A protein surface that mixes exposed aromatic rings with charged side chains poses a double problem: a partner must cover the nonpolar groups without stripping water from polar ones that it cannot pair. The target here, a nuclear transport factor 2 family protein from an unclassified Massilia, spreads such a surface across strands, loops and a helix.

Target sequence: MPNHVPAEIADAEARLHEAMLASDLTVLDELIDHGLIFTNHLGQVFGKHDDLDTHRSGLLRLARMDPSEMRVVVDGDCAIVSVRVAVAGQFGRSPFSADLRYSRVWRRAPDGAWRLVAAHASEIRAPAP

Starting minibinder, 70 residues: SLKEELEEELEEEIEILEDKREEEIEKNEGDDDDDDVRAIQFRKFQEAQSVYIKFMRQIRRVEEEEERRR

Co-folded model of the target and the binder:
Amino acid sequence: MPNHVPAEIADAEARLHEAMLASDLTVLDELIDHGLIFTNHLGQVFGKHDDLDTHRSGLLRLARMDPSEMRVVVDGDCAIVSVRVAVAGQFGRSPFSADLRYSRVWRRAPDGAWRLVAAHASEIRAPAP
Amino acid sequence: SLKEELEEELEEEIEILEDKREEEIEKNEGDDDDDDVRAIQFRKFQEAQSVYIKFMRQIRRVEEEEERRR
């Protein structure tokens, strides 16, 4: 069956990445649910305030978020996204890059807006030769 | 204030972490493997972000406690 990504979910994902790249606190505050559970690739768990604080600090400056291999399952007001994202940026003076796979859960609010309620990142490592 | 002291400590810890990152990368430059350096850089970013978040959580708790004592 062909991979189908509903336009609303593709738009939410794109808005999220654009806001992260710009550290756009207004858009991030709109997109992220107050109860966000984000688990990073080291198993550490963060909430919405932690994410907003990081962007507000000026320490995180993302230069690239390139999504690929997006898959979406929609069930009612819930959307589960799997997406590969090549990221690059810096934290303070320290540059970084990684190839990540996110699992994200979006929920449609009564006002029709999709909000991010969960995210889990895994690192994609190149296979050994 | 306690908030200001925590903020100063955070800045110092971030500087220490950045200095240690440079040290670790210098040790690995002899092998010149871009994947090794990239892995070090990403782990150090995550460590620094985690330190930043831990301090910000402490600062928020101090602010909340000070408000309750007013």

All structures and changes in binding described here are computational predictions, unconfirmed by measurement. At the start, the binder's second helix lies along the site, while its first sets acidic residues around target R93. Each candidate is made by mutating the incumbent, the best binder so far, and is compared with it.

The first candidate carries Y52->F in the second helix. The tyrosine lies against target D53, S57, L59 and F91 and hydrogen-bonds to the backbone of that aspartate. Judged against the incumbent, the mutation improves predicted binding and is kept. Phenylalanine gives up the hydrogen bond, retains the packing and adds target T54. The hydroxyl may have cost more to desolvate than its bond repaid.

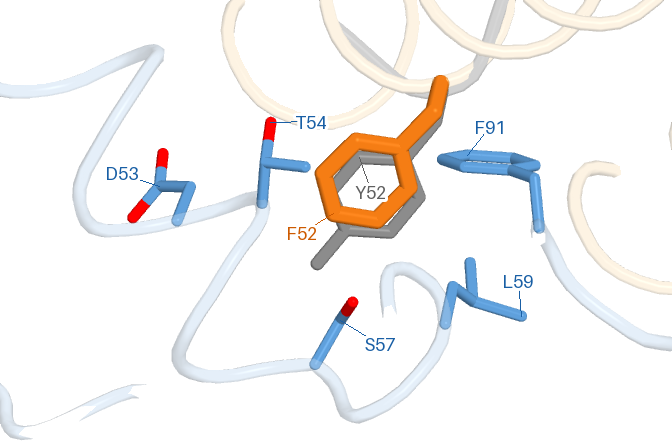
Y52->F, with the old side chain in gray, the new in orange, and target D53, T54, S57, L59 and F91 in blue. Throughout, dashed lines are the polar contacts of just the one model drawn; only those that persist from model to model count as bonds in the text.

R38->Q and F52->N replace that ring along with an arginine that hydrogen-bonds to target S97 and touches target A98. Predicted affinity goes down, and the incumbent stands. Glutamine preserves the bonds to the serine, but asparagine reaches only target F91. Lost nonpolar coverage is a plausible cause, although the mutations cannot be separated.

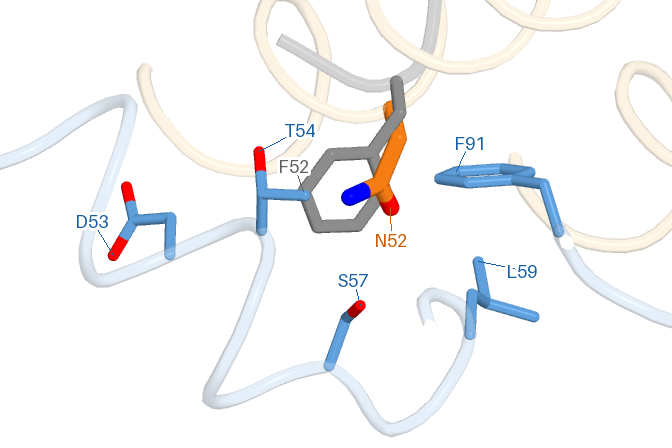
F52->N beside target D53, T54, S57, L59 and F91.

Consider R38->Y, Q49->Y and S50->Y, where the original residues meet target S97 and A98, target F91, and target Q44, respectively. The set is predicted to hurt binding and is dropped. The rings at binder positions 49 and 50 both reach target F46, but the hydrogen bonds to target S97 and Q44 disappear. The added packing apparently fails to compensate.

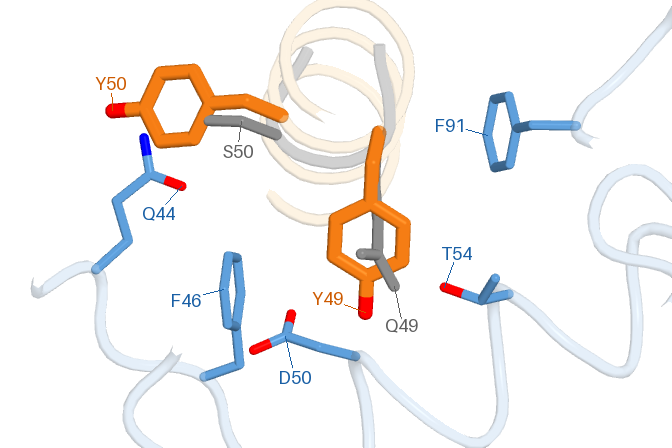
Q49->Y and S50->Y among target Q44, F46, D50, T54 and F91.

Q41->E alters a glutamine that grazes target P95 and F96, while S50->A removes a hydroxyl bonded to target Q44. Following these mutations, the modelled complex is more stable, and both are kept. Glutamate remains peripheral, alanine brushes target Q44 and F46, and binder R21 gains contact with target P95. Alanine's preference for helices may contribute, but the contacts offer no clear explanation.

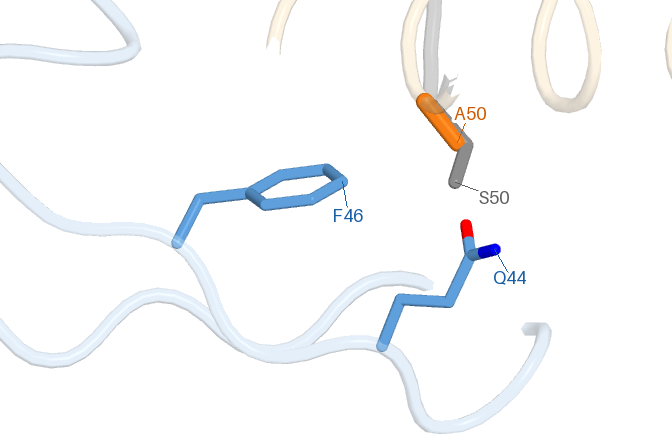
S50->A next to target Q44 and F46.

A48->W, Q49->L and M56->Y change residues that rest on target F91, on target T54 and F91, and on target D53, respectively. They leave the predicted hold on the target far looser and are discarded. No reliable bound arrangement emerges, so crowding by the large new rings is only a conjecture.

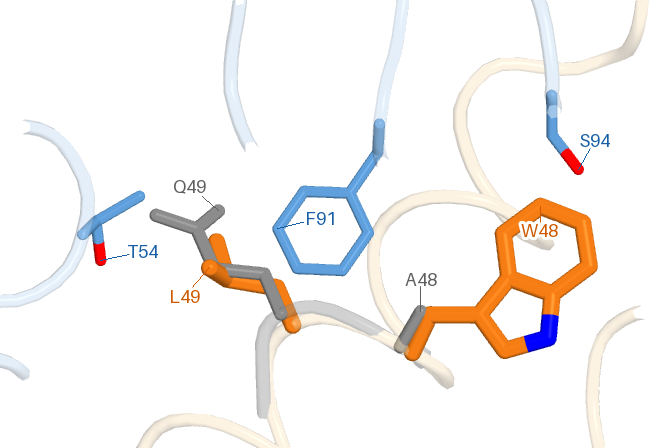
Q49->L and A48->W with target T54, F91 and S94.

The next candidate combines K44->T, Q49->V and I53->V. The lysine has no regular partner, the glutamine touches target T54 and F91, and the isoleucine meets target F46 and D50. With these mutations, the binder is expected to hold about as firmly, so the incumbent stays. The valines preserve most of the packing, which may explain the tolerance. Binder Q46 gains a hydrogen bond to target N40, while binder E22 loses its salt bridge to target R93.

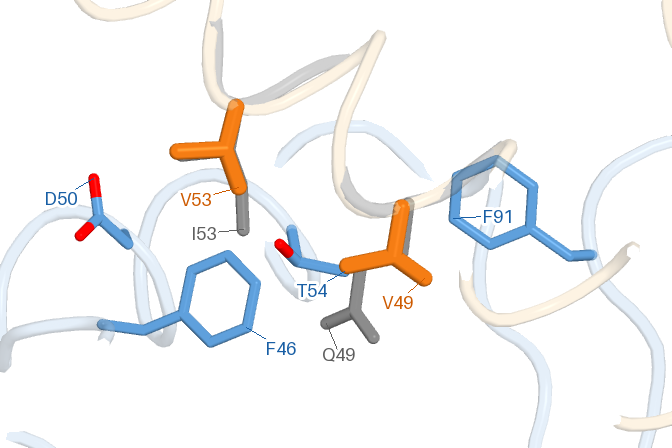
I53->V and Q49->V near target F46, D50, T54 and F91.

F42->T and F52->N exchange rings for small polar groups. Binder F42 sits among target H41, F96, A98 and L100, and binder F52 covers the patch around target L59. Against the incumbent, predicted binding is greatly diminished, and the pair is rejected. The binder cannot be placed with confidence, perhaps because it loses nonpolar support at separate points along the helix.

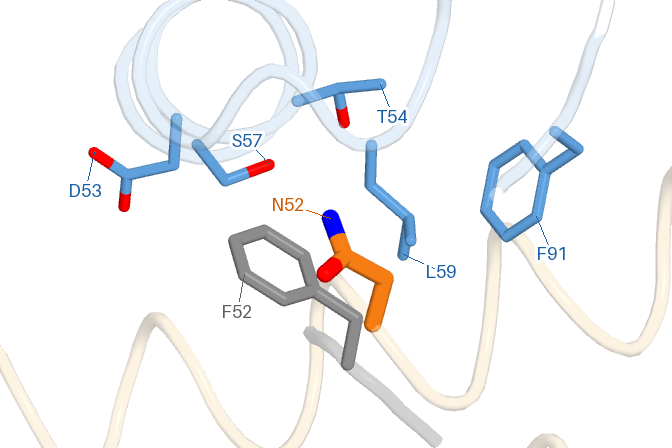
F52->N shown with target D53, T54, S57, L59 and F91.

E15->Q, R38->A and F52->H involve a glutamate just within reach of target R93, the arginine bonded to target S97, and the ring over target L59. Predicted affinity falls, and none is kept. Glutamine hydrogen-bonds to target R93, but binder D19 and E22 lose their salt bridges to it. Alanine forfeits the bond to the serine, and histidine no longer meets target D53 or T54. Any of these losses could contribute.

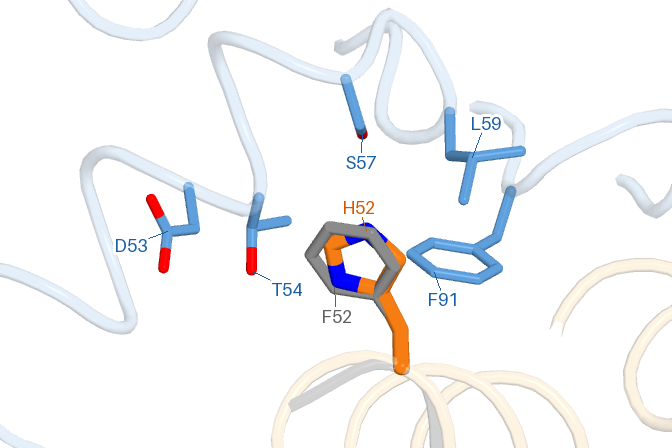
F52->H facing target D53, T54, S57, L59 and F91.

Take K44->L and Q49->R, which replace the unpartnered lysine and the glutamine lying on target T54 and F91. They make little difference to computed binding and are not adopted. Arginine touches the same residues, suggesting that its hydrocarbon stem can stand in for glutamine's. Binder Q46 gains a hydrogen bond to target N40, and binder R57 loses one to the backbone of target V45.

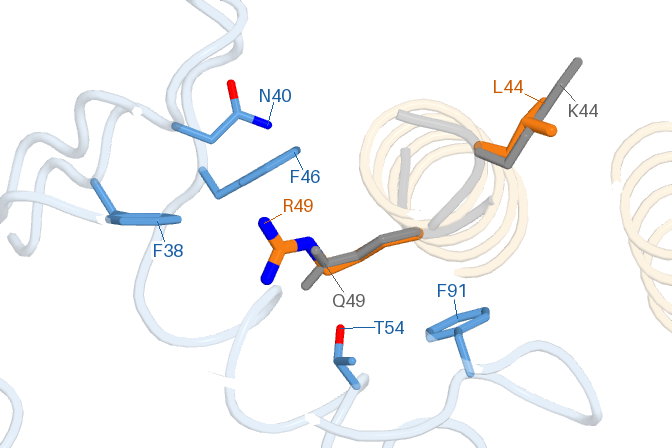
Q49->R and K44->L with target F38, N40, F46, T54 and F91.

I40->L, F45->V and Q46->V come together. The isoleucine makes no lasting contact, the phenylalanine meets target L60, F91 and F96, and the glutamine touches target H41 and L42, hydrogen-bonding to the histidine. Following the changes, the complex is predicted to be more stable, and this candidate becomes the incumbent. Binder V45 lies against target F91, S94 and F96, and binder V46 against target H41 and L42. Some contacts lapse, including that of binder F52 with target F91, but binder D35 now forms a salt bridge with target R125 and bonds to the backbone of target A126. Smaller side chains may let the helix settle toward that loop, though no single mutation can be credited.

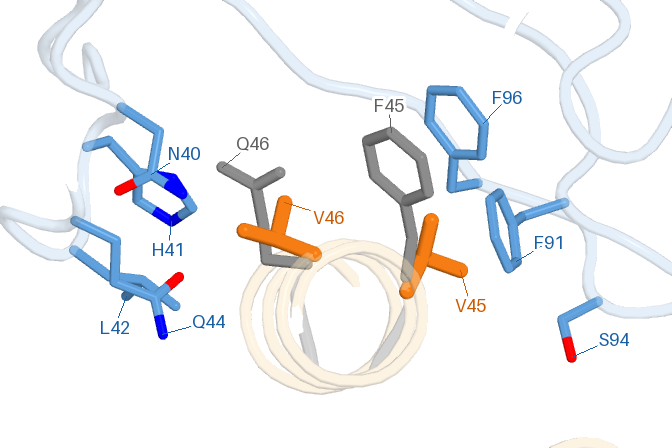
Q46->V and F45->V amid target N40, H41, L42, Q44, F91, S94 and F96.

E18->W replaces a first-helix glutamate that engages both the charge and the backbone of target R93, and E47->L replaces one that skims target L42. The pair leaves the modelled hold much looser and is set aside. Leucine does settle against its neighbor, but tryptophan finds no stable partner, and binder D19 and R21 lose contacts along target R93 to P95. Disruption of this polar network probably outweighs the new packing.

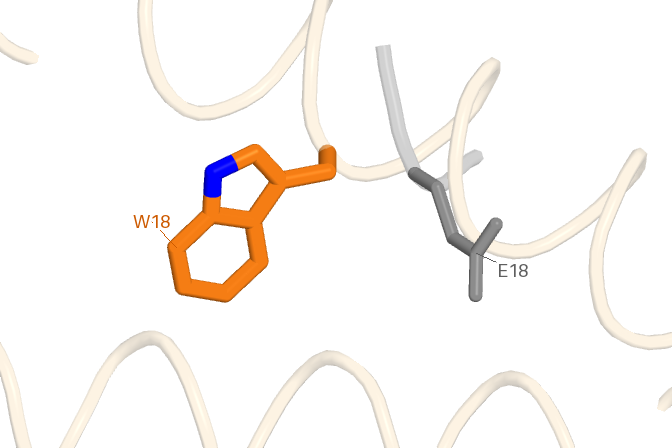
E18->W, with the old binder laid onto the new pose and no target residue near enough to draw.

F42->D, F52->L and M56->V alter the ring beside target F96 and L100, the ring over target L59, and a methionine touching target D53. With them, the binder is predicted to hold far less firmly, and the incumbent remains. There is no dependable structure to inspect, but a carboxylate in the largely nonpolar surroundings of binder position 42 would likely be costly.

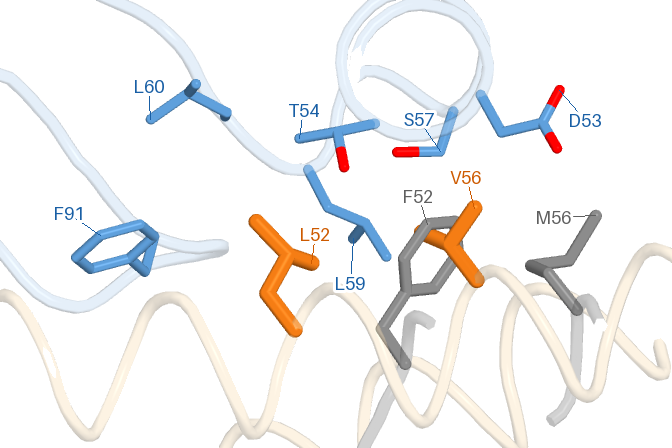
F52->L and M56->V with target D53, T54, S57, L59, L60 and F91.

R38->G, made alone, removes the side chain that hydrogen-bonds to target S97 and lies across target S97 and A98. Relative to the incumbent, it sharply diminishes predicted binding and is rejected. Glycine scarcely reaches the serine, and binder D35 loses packing and a backbone bond at target R125 and A126, although binder R57 regains its bond to target V45. Besides deleting contacts, glycine may loosen this stretch of helix.

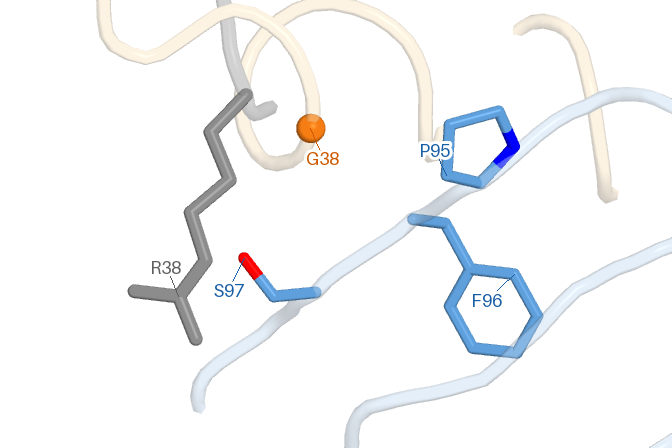
R38->G near target P95, F96 and S97, with the old binder superimposed on the new pose.

D35->P and F42->H replace the aspartate engaging target R125 and A126 and the ring among target H41, F96, A98 and L100. Computed affinity goes down, and neither is retained. Proline makes no persistent contact, whereas histidine keeps the ring's neighbors. The cause could be the missing salt bridge, the more polar ring, or both.

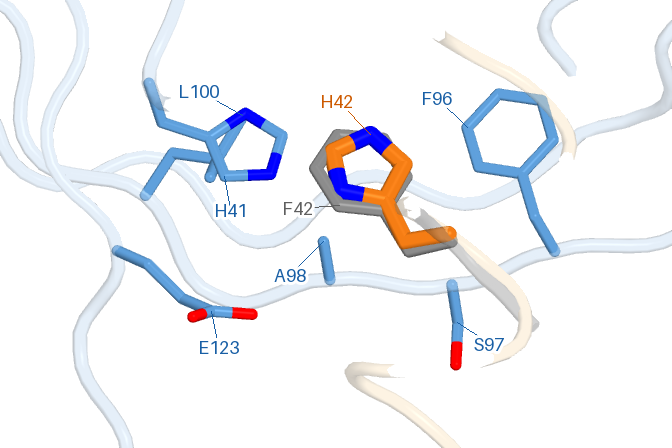
F42->H surrounded by target H41, F96, S97, A98, L100 and E123.

Now consider E18->G and F52->G, which remove the side chains facing target R93 and the patch around target L59. They hurt predicted binding and are not carried forward. Binder G18 only brushes target S94, binder G52 has no regular partner, and binder D19 and E22 lose their salt bridges. New packing elsewhere, including binder I14 on target F91, appears insufficient to replace these interactions.

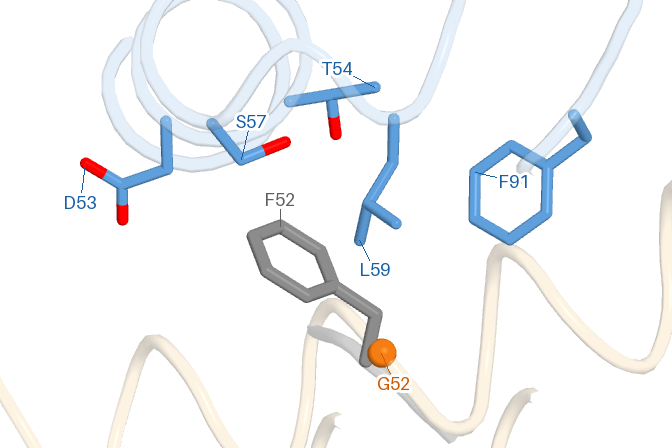
F52->G opposite target D53, T54, S57, L59 and F91.

E18->D shortens by one methylene the acid that pairs with target R93 and bonds to its backbone. Following this mutation, the modelled complex is less stable, so glutamate stays. Aspartate keeps the salt bridge but trades the backbone bond for one to target S94. Reach therefore seems to matter even when charge is preserved.

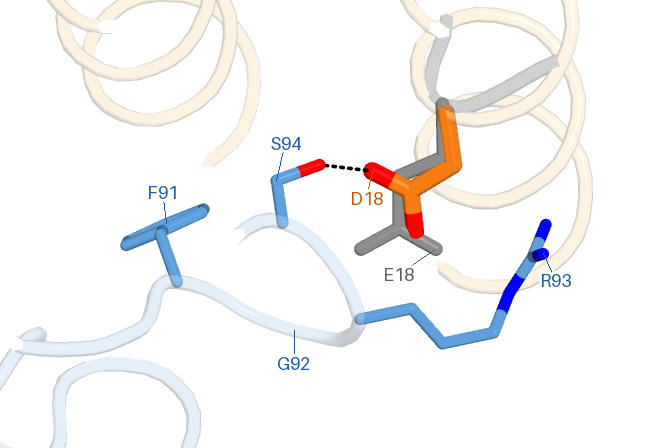
E18->D alongside target F91, G92, R93 and S94.

N28->A changes a first-helix residue without a consistent target contact, and A48->L enlarges one resting on target F91. Together they leave the predicted hold tighter, and both are kept. Leucine lies against target F91, binder F52 regains contact with that ring, and binder E18 adds hydrogen bonds to target S94. Fuller burial of the ring may be responsible, though the alanine, still out of contact, could help by stabilizing its helix.

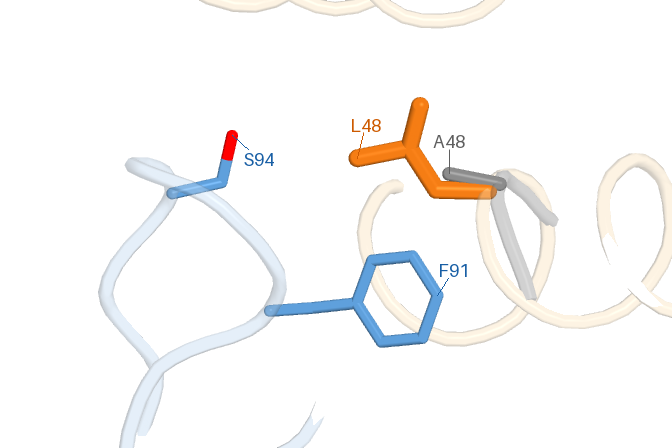
A48->L beside target F91 and S94.

This candidate is the best overall, with a confidently modelled interface and far better predicted binding than the starting design. It carries N28->A, I40->L, Q41->E, F45->V, Q46->V, A48->L, S50->A and Y52->F.

Final sequence: SLKEELEEELEEEIEILEDKREEEIEKAEGDDDDDDVRALEFRKVVELQAVFIKFMRQIRRVEEEEERRR

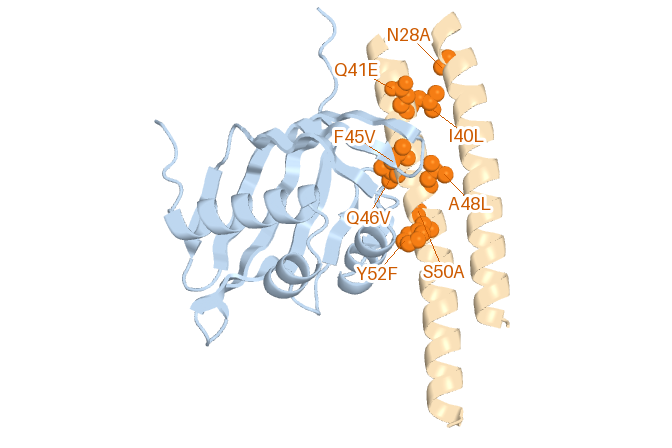
The whole final complex, with the target in pale blue, the binder in pale orange and the mutated side chains as orange spheres.

For this target, the predictions favor a nonpolar helical face bordered by polar side chains of sufficient reach. Phenylalanine suits binder position 42, against target H41, F96, A98 and L100, and binder position 52, over target L59 and F91, although only its advantage over tyrosine at 52 is tested in isolation. Between these rings, the preferred binder combinations have valine at 45 and 46, leucine at 48 and alanine at 50. Binder positions 44, 49 and 53 appear to allow some variation.

At the border, single mutations support glutamate at binder position 18, reaching both the charge and the backbone of target R93, and arginine at binder position 38, along target S97. In the final model, binder D19 and E22 also pair with target R93, binder D35 and D36 with target R125, and binder R57 and R60 with target D50 and D53. The predictions disfavor shortening binder E18 or reducing binder R38 to glycine. With less certainty about the individual causes, they also weigh against smaller or more polar replacements for binder F42 and F52, and against adding several bulky aromatic rings along the second helix.